Client: The site's most distinctive residue is an aspartate on a helix, ringed by hydrogen-bonding partners from both chains of my antibody Fv. The target is an AMP-binding enzyme C-terminal domain-containing protein from Candidatus Hydrogenedentes.

Target sequence: MSLMNELGEHLINHPQVAEVCVLPAGTGNPDDLVAFVVPGTGAKLTKEKLLKHAREVLAKSGGTLDALFLEEIPRTHMGSVDRPALMDLYAAARKQVA

Starting design: VH: EVQLVESGGGLVQPGGSLRLSCAASGFTFSNKRMHWVRQAPGKGLEWVAYIRLKDSETYYADSVKGRFTISADTSKNTAYLQMNSLRAEDTAVYYCARPLGSYPPLWYLLYYWGQGTLVTVSS VL: DIQMTQSPSSLSASVGDRVTITCRASQSISDNLAWYQQKPGKAPKLLIYSADILKSGVPSRFSGSRSGTDFTLTISSLQPEDFATYYCQQYKQLPLTFGQGTKVEIK

Backbone model:
């Protein structure tokens, strides 16, 4: 089971997470990851709290996790996650922070 | 891939009306924002209208203000452009387009496009 | 309203040429500029957003840059499939506005 899949299963079980998709961050290290998170309605979940919650899983692997909160996860017409669109969202978010 | 499919174009006389539809597949229209963009034959692109679905906030280009109304029916995953008092200069291919982003101004980045529907306003 | 002035209106080039298209905003839009490619009879296709970020799946021969309110699309080695019309567009604020377009013809 990959770190990516393990984190996805761990994060979706958080009661304040409605949807999550975990993908490689694109650094060349497969254990550098980004979580795309849709918080539940009325959730008070912060990025800091989410990443702190994930650290138990990350500590075993030596990997990293970034996070991006979204209003929705983009999907194809077949209903699967639109991974290229998620990576475009992440690229835009990183540029704004830099 | 997200698909946006426009329909409802056709030939109409000046002063007439048409209603365009933009159906979305692969997601619900609970995602918040939709645009219409048009292109007259042989001409450039012109933004027409915007809607934010959660509260139906709308904005229109001056060229169509008062004549066109953008709306949506989230239960049908469909946005609409009601076009009234049509003029020859409204002749164009009409595209619906949807942004991707969760941040301003990404709300206005036209990431997904439909194939377009032709409206011809002629006697 | 923000006006987008695009140049040239058309150009002819050979396969393998470097092509440069420019766009000027009438006021600051920060990096909120997109480039589109449109082929005849087709919808516009997003190439570049945030002035210089390549949309996923777009060939790396396309690049964008910004200097103040001046923006540039570059195709480093023109391919036969790059014959199209290119538009810049600001998305800082409504109303959204486009450049007039640049038709790239292959000789």

Consultant: That is target Asp88. Binder residues carry HC or LC, for heavy or light chain, and all others are the target's; numbering is sequential along each chain. All structures and outcomes here are model predictions, and experiments might disagree.

Client: What does leucine in place of LC Ile53, in CDR-L2, do?

Consultant: It is predicted to bind better and becomes the reference, the best design so far. Both isomers rest against Ala91 and Lys95, so the contacts don't explain the gain.

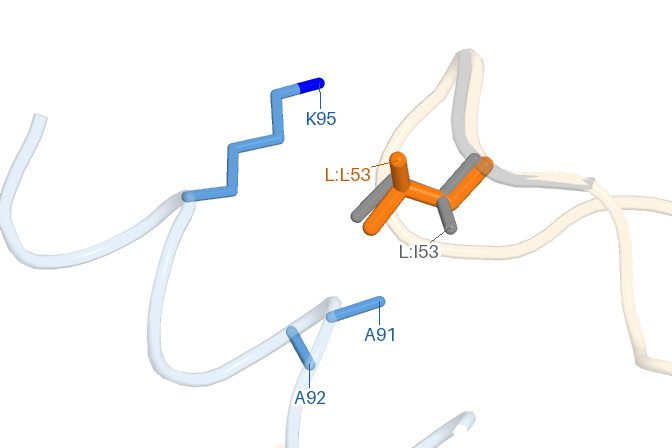
Leucine (orange) in place of LC Ile53 (gray), beside target Ala91, Ala92 and Lys95 (blue). In every panel, a dashed line is a polar contact in that particular model; only those that persist from model to model count as bonds in the text.

Client: And arginine in place of both HC Lys32 and LC Ser50, with methionine in place of HC Gly101?

Consultant: Predicted binding is about the same, so the reference stays. HC Arg32 adds a salt bridge to Glu72, HC Met101 reaches Leu70, Pro74 and Leu89, and LC Arg50 engages Ala92. Possibly offsetting this, HC Arg33 and HC Ser102 lose their bonds to Glu71.

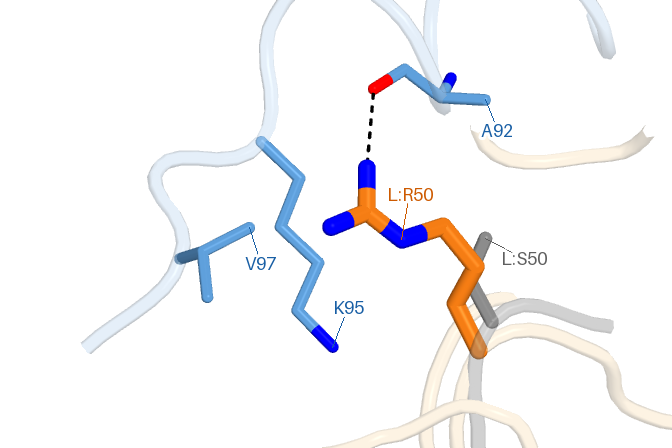
Arginine in place of LC Ser50, with Ala92, Lys95 and Val97.

Client: What about only arginine in place of HC Lys32, in CDR-H1?

Consultant: The prediction is essentially unchanged. Lysine already lies against Glu72, and arginine's added salt bridge brings no evident benefit.

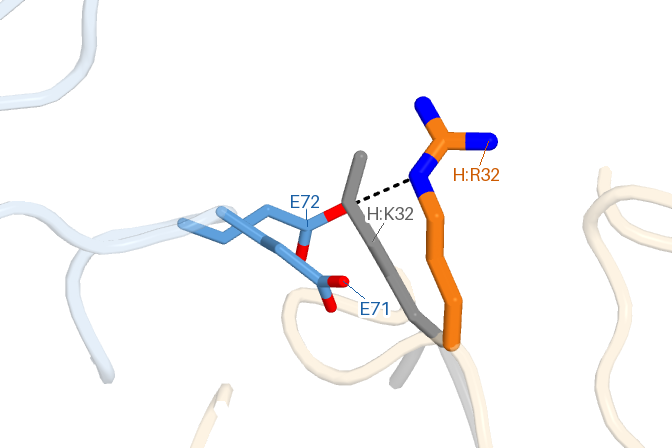
Arginine in place of HC Lys32, with Glu71 and Glu72.

Client: Suppose we put asparagine in place of HC Ser30, glutamate in place of HC Tyr111, aspartate in place of LC Ser30 and isoleucine in place of LC Leu53?

Consultant: That is predicted to bind far worse, with no reliable docking. Neither serine has a steady contact, but HC Tyr111, in CDR-H3, covers Ala85 and hydrogen-bonds to Asp88. Glutamate there could repel the aspartate, though no mutation is isolated.

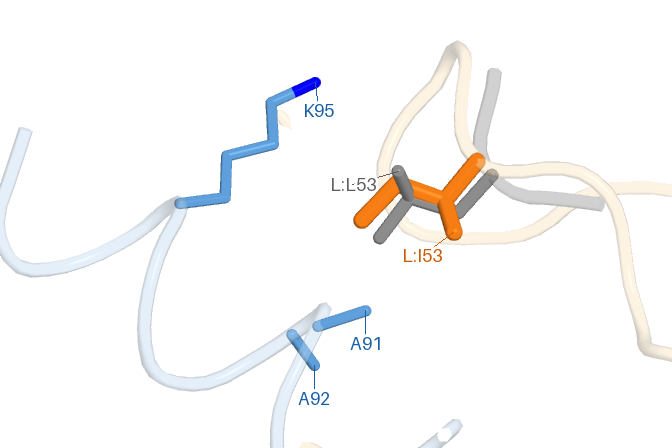
Isoleucine in place of LC Leu53, with Ala91, Ala92 and Lys95.

Client: How about threonine in place of HC Gly101, alanine in place of LC Tyr49 and proline in place of LC Ser50?

Consultant: The combination is predicted to bind worse. LC Tyr49, a framework residue, hydrogen-bonds to Asp88's side chain and backbone, which alanine cannot do. Proline rests on Ala92 and Lys95 but loses the backbone hydrogen bond to Lys95, while threonine only grazes Leu89. Either lost bonding partner could matter.

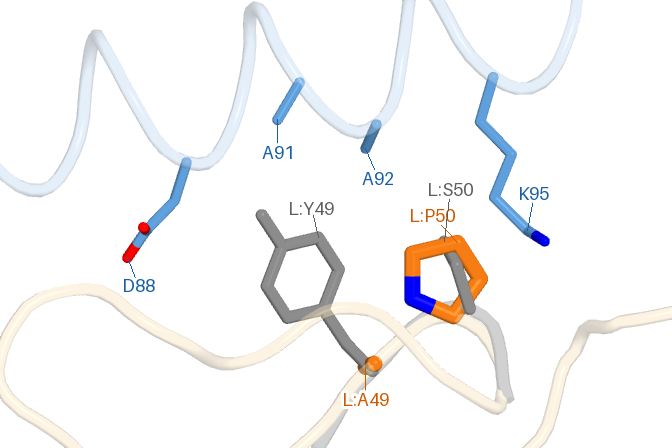
Alanine in place of LC Tyr49 and proline in place of LC Ser50, with Asp88, Ala92 and Lys95.

Client: And arginine in place of LC Ser50 alone?

Consultant: Predicted binding holds level. This CDR-L2 arginine lies across Ala92 and Lys95 and adds a hydrogen bond to Ala92's backbone. However, its positive charge sits near Lys95's, and HC Arg33 loses its Glu71 salt bridge, so the effects may cancel.

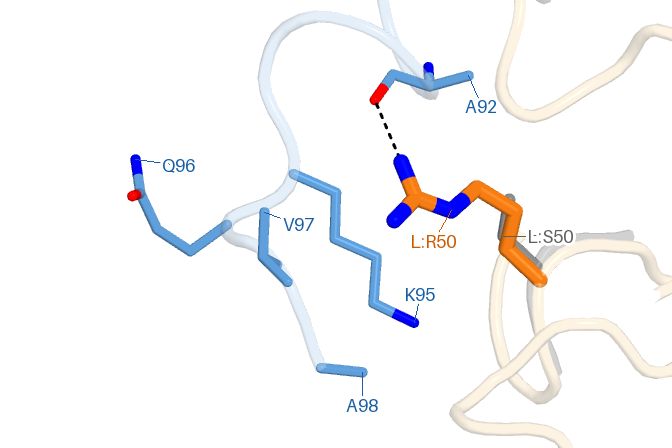
Arginine in place of LC Ser50, with Ala92, Lys95 and Gln96.

Client: What happens with lysine in place of HC Gly101, in CDR-H3?

Consultant: It is predicted to bind worse. Lysine leans on Leu89, which glycine scarcely reaches, but HC Lys32 slips off Glu72 and LC Tyr49 off Ala92. A charge probably suits this nonpolar spot poorly.

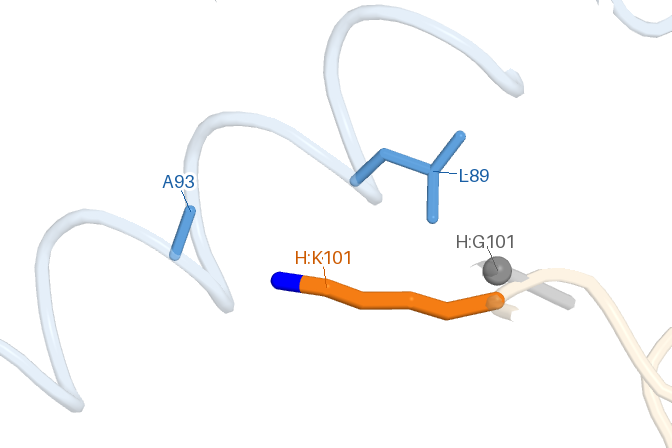
Lysine in place of HC Gly101, with Leu89 and Ala93.

Client: Take proline in place of HC Lys32, valine in place of HC Tyr111, lysine in place of LC Tyr49 and methionine in place of LC Leu53.

Consultant: This trial is predicted to bind far worse, and its placement on the target is uncertain. Both tyrosines that bond to Asp88 disappear, a plausible cause, although the residues facing Glu72 and Lys95 change too.

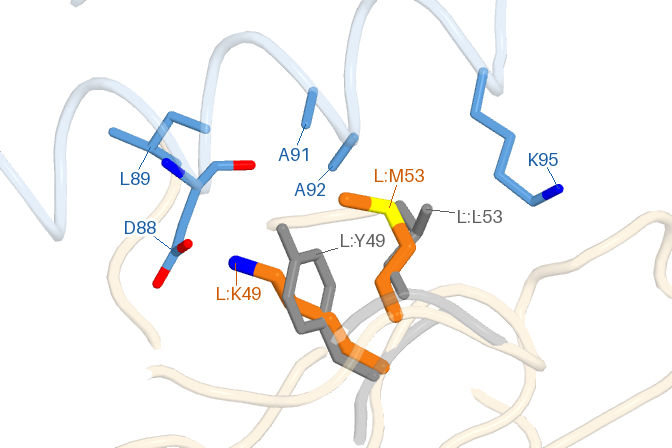
Lysine in place of LC Tyr49 and methionine in place of LC Leu53, with Asp88, Ala91 and Lys95.

Client: What of leucine in place of HC Phe27, serine in place of HC Tyr103 and asparagine in place of HC Tyr111?

Consultant: The design is predicted to bind far worse, without a dependable pose. HC Phe27 has no steady contact, while HC Tyr103 rests on Leu68. All three trials with unresolved docking replace HC Tyr111, suggesting that its ring and hydroxyl matter, though it never changes alone.

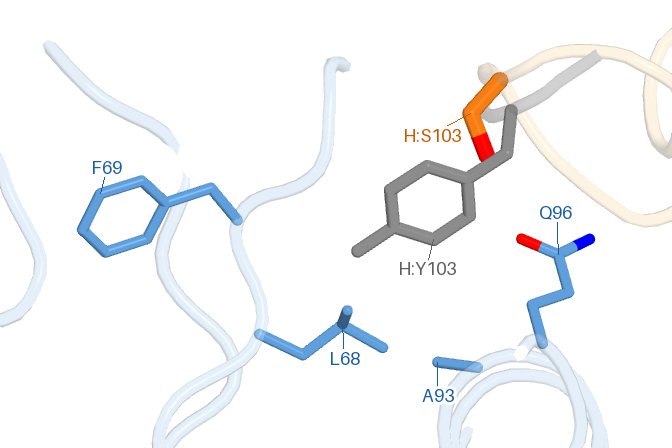
Serine in place of HC Tyr103, with Leu68, Phe69 and Ala93.

Client: And asparagine in place of LC Leu53?

Consultant: That is predicted to bind worse. The small polar amide only brushes Ala91, Ala92 and Lys95. Alanine's methyl and lysine's hydrocarbon stem seem to want a nonpolar partner.

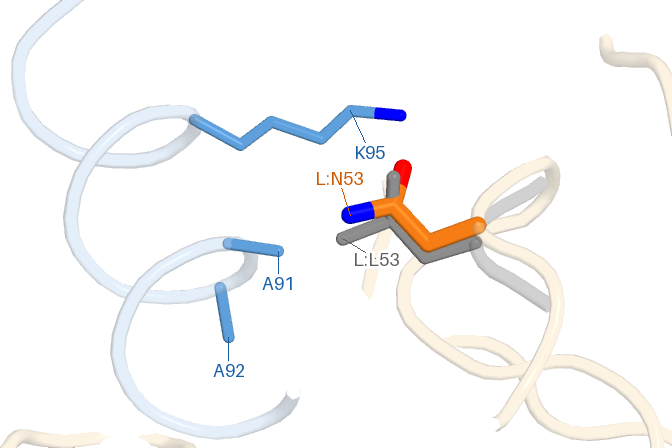
Asparagine in place of LC Leu53, with Ala91, Ala92 and Lys95.

Client: How do tyrosine in place of HC Lys32, threonine in place of HC Ser102 and glutamine in place of HC Trp107 fare?

Consultant: Together they are predicted to bind worse. Tyrosine hydrogen-bonds to Glu72, but threonine gives up serine's hold on Leu70 and Glu71's backbone, and glutamine loses tryptophan's faint touch on Glu71. That glutamate's salt bridge shifts from HC Arg33 to HC Lys54. The blame can't be apportioned.

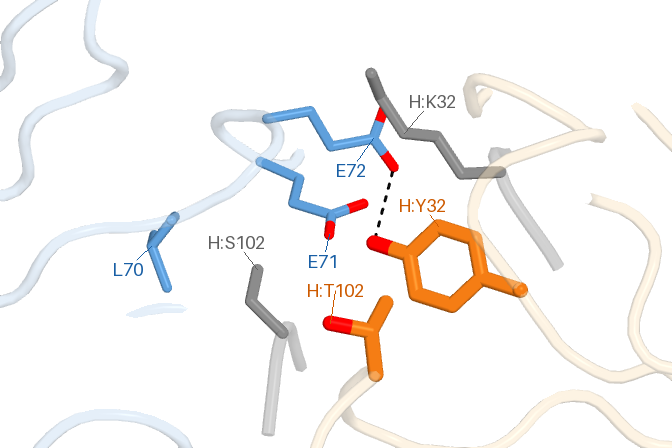
Threonine in place of HC Ser102 and tyrosine in place of HC Lys32, with Leu70, Glu71 and Glu72.

Client: What about methionine in place of HC Gly101, leucine in place of HC Ser102, tyrosine in place of HC Pro105 and arginine in place of LC Ser50?

Consultant: This set is predicted to bind better and becomes the reference. HC Leu102 trades serine's contacts for a hydrophobic patch of Leu68, Leu89, Ala92 and Ala93. HC Tyr105 settles on Ala93, whereas proline skims Gln96. HC Met101 hardly reaches Leu89, and LC Arg50 engages Ala92 again. Covering the patch plausibly helps, but the four share the credit.

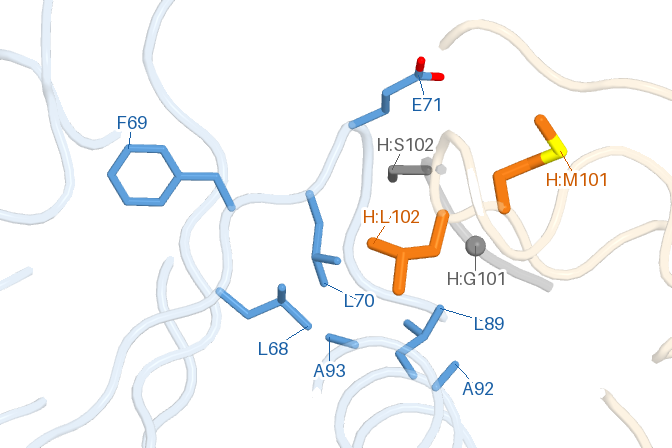
Leucine in place of HC Ser102 and methionine in place of HC Gly101, with Leu68, Leu89, Ala92 and Ala93.

Client: And arginine in place of HC Lys32, glutamate in place of HC Asp55 and isoleucine in place of HC Leu110?

Consultant: The result is predicted to bind better, and all three carry into the new reference. The contacts don't show why: lysine here already forms the same Glu72 salt bridge as arginine, and the other positions, in CDR-H2 and CDR-H3, make no steady contact before or after.

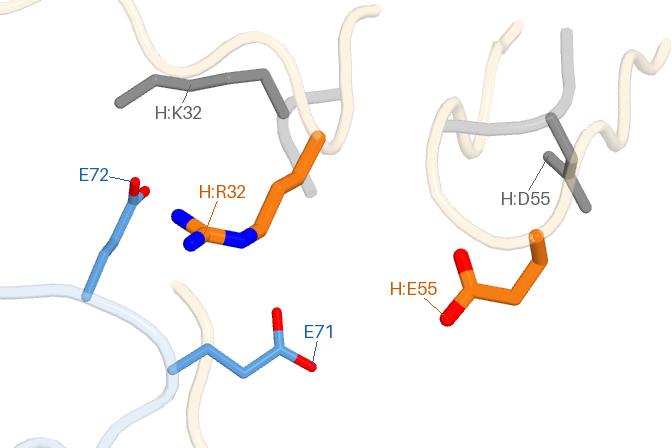
Arginine in place of HC Lys32 and glutamate in place of HC Asp55, with Glu71 and Glu72.

Client: What does phenylalanine in place of HC Leu102 do?

Consultant: It is predicted to bind worse. The ring leaves the hydrophobic patch and merely grazes Glu71, and HC Tyr105 loses Ala93, though HC Met101 gains contacts. Phenylalanine is probably too bulky or rigid for leucine's niche.

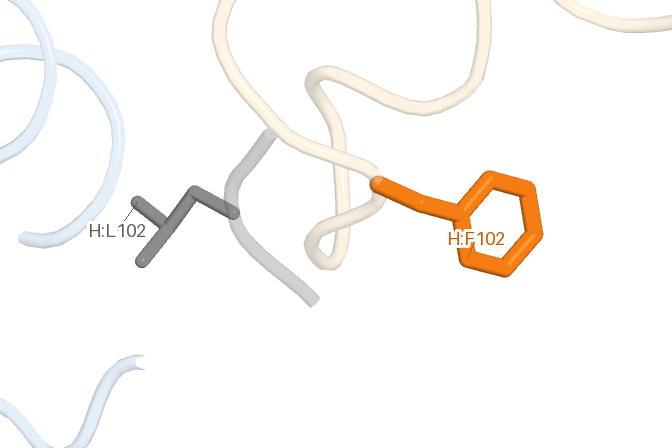
Phenylalanine in place of HC Leu102, with the old binder laid onto the new pose and no target residue close enough to draw.

Client: Suppose we put tyrosine in place of HC Arg32, proline in place of HC Tyr105 and serine in place of LC Arg50?

Consultant: That design is predicted to bind far worse. Tyrosine loses the Glu72 salt bridge, proline meets Gln96 instead of Ala93, and serine keeps only the backbone bond to Lys95. HC Leu102 also comes off Leu68 and Leu89, so its fit may depend on its surroundings.

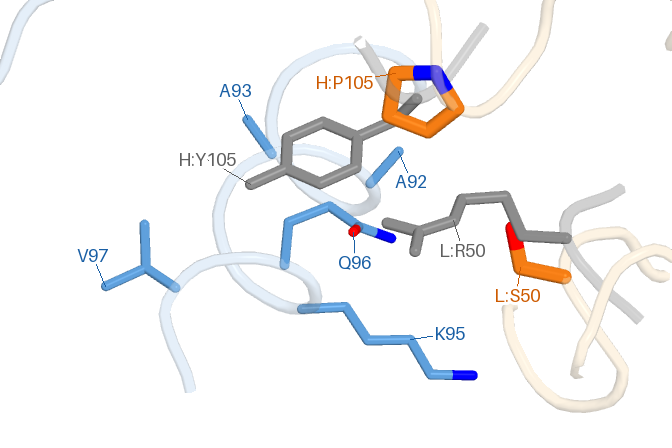
Serine in place of LC Arg50 and proline in place of HC Tyr105, with Ala92, Ala93, Lys95 and Gln96.

Client: And tyrosine in place of HC Arg32, glycine in place of HC Met101, leucine in place of HC Tyr103 and threonine in place of LC Leu94?

Consultant: These are predicted to bind far worse. HC Leu103 gains Leu89 and Ala93, HC position 101 stays marginal, and LC position 94 stays off the target. Glu72 gains hydrogen bonds but loses its salt bridges from HC positions 32 and 98, while Glu71 loses HC Arg33. Neutral bonds may substitute poorly for charge pairs.

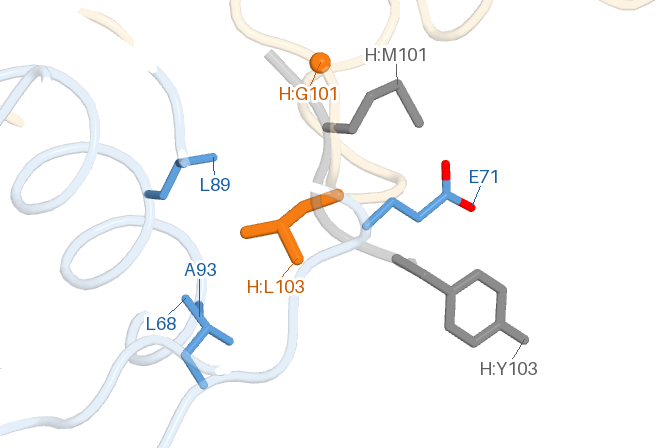
Leucine in place of HC Tyr103 and glycine in place of HC Met101, with Leu68, Glu71, Leu89 and Ala93.

Client: Which design is best overall?

Consultant: The reference carrying HC Arg32, Glu55, Met101, Leu102, Tyr105 and Ile110, with LC Arg50 and Leu53. It is predicted to bind far better than the start, with a confidently modelled interface.

Final design: VH: EVQLVESGGGLVQPGGSLRLSCAASGFTFSNRRMHWVRQAPGKGLEWVAYIRLKESETYYADSVKGRFTISADTSKNTAYLQMNSLRAEDTAVYYCARPLMLYPYLWYLIYYWGQGTLVTVSS VL: DIQMTQSPSSLSASVGDRVTITCRASQSISDNLAWYQQKPGKAPKLLIYRADLLKSGVPSRFSGSRSGTDFTLTISSLQPEDFATYYCQQYKQLPLTFGQGTKVEIK

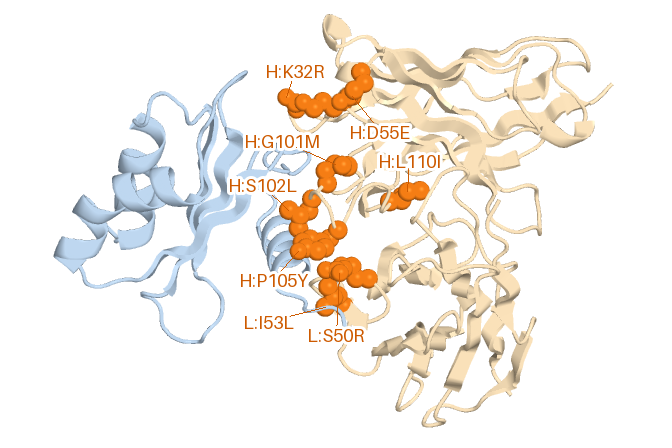
The final complex, with the target pale blue, the binder pale orange and side chains that differ from the start as orange spheres.

Client: So what does this target want?

Consultant: The predictions favor tyrosines at HC 111 and LC 49 for Asp88, supported by LC Ser56. They favor leucines at HC 100 and 102 on the hydrophobic surface around Leu89, with HC Tyr105 over Ala93. Glu71 and Glu72 pair with positive side chains at HC 32, 33 and 98, while Lys95 takes aspartates at LC 31 and 52 and leucine at LC 53.

They disfavor lysine at HC 101, phenylalanine at HC 102 and asparagine at LC 53. On evidence from combined mutations only, they also disfavor tyrosine at HC 32 and losing either tyrosine at Asp88.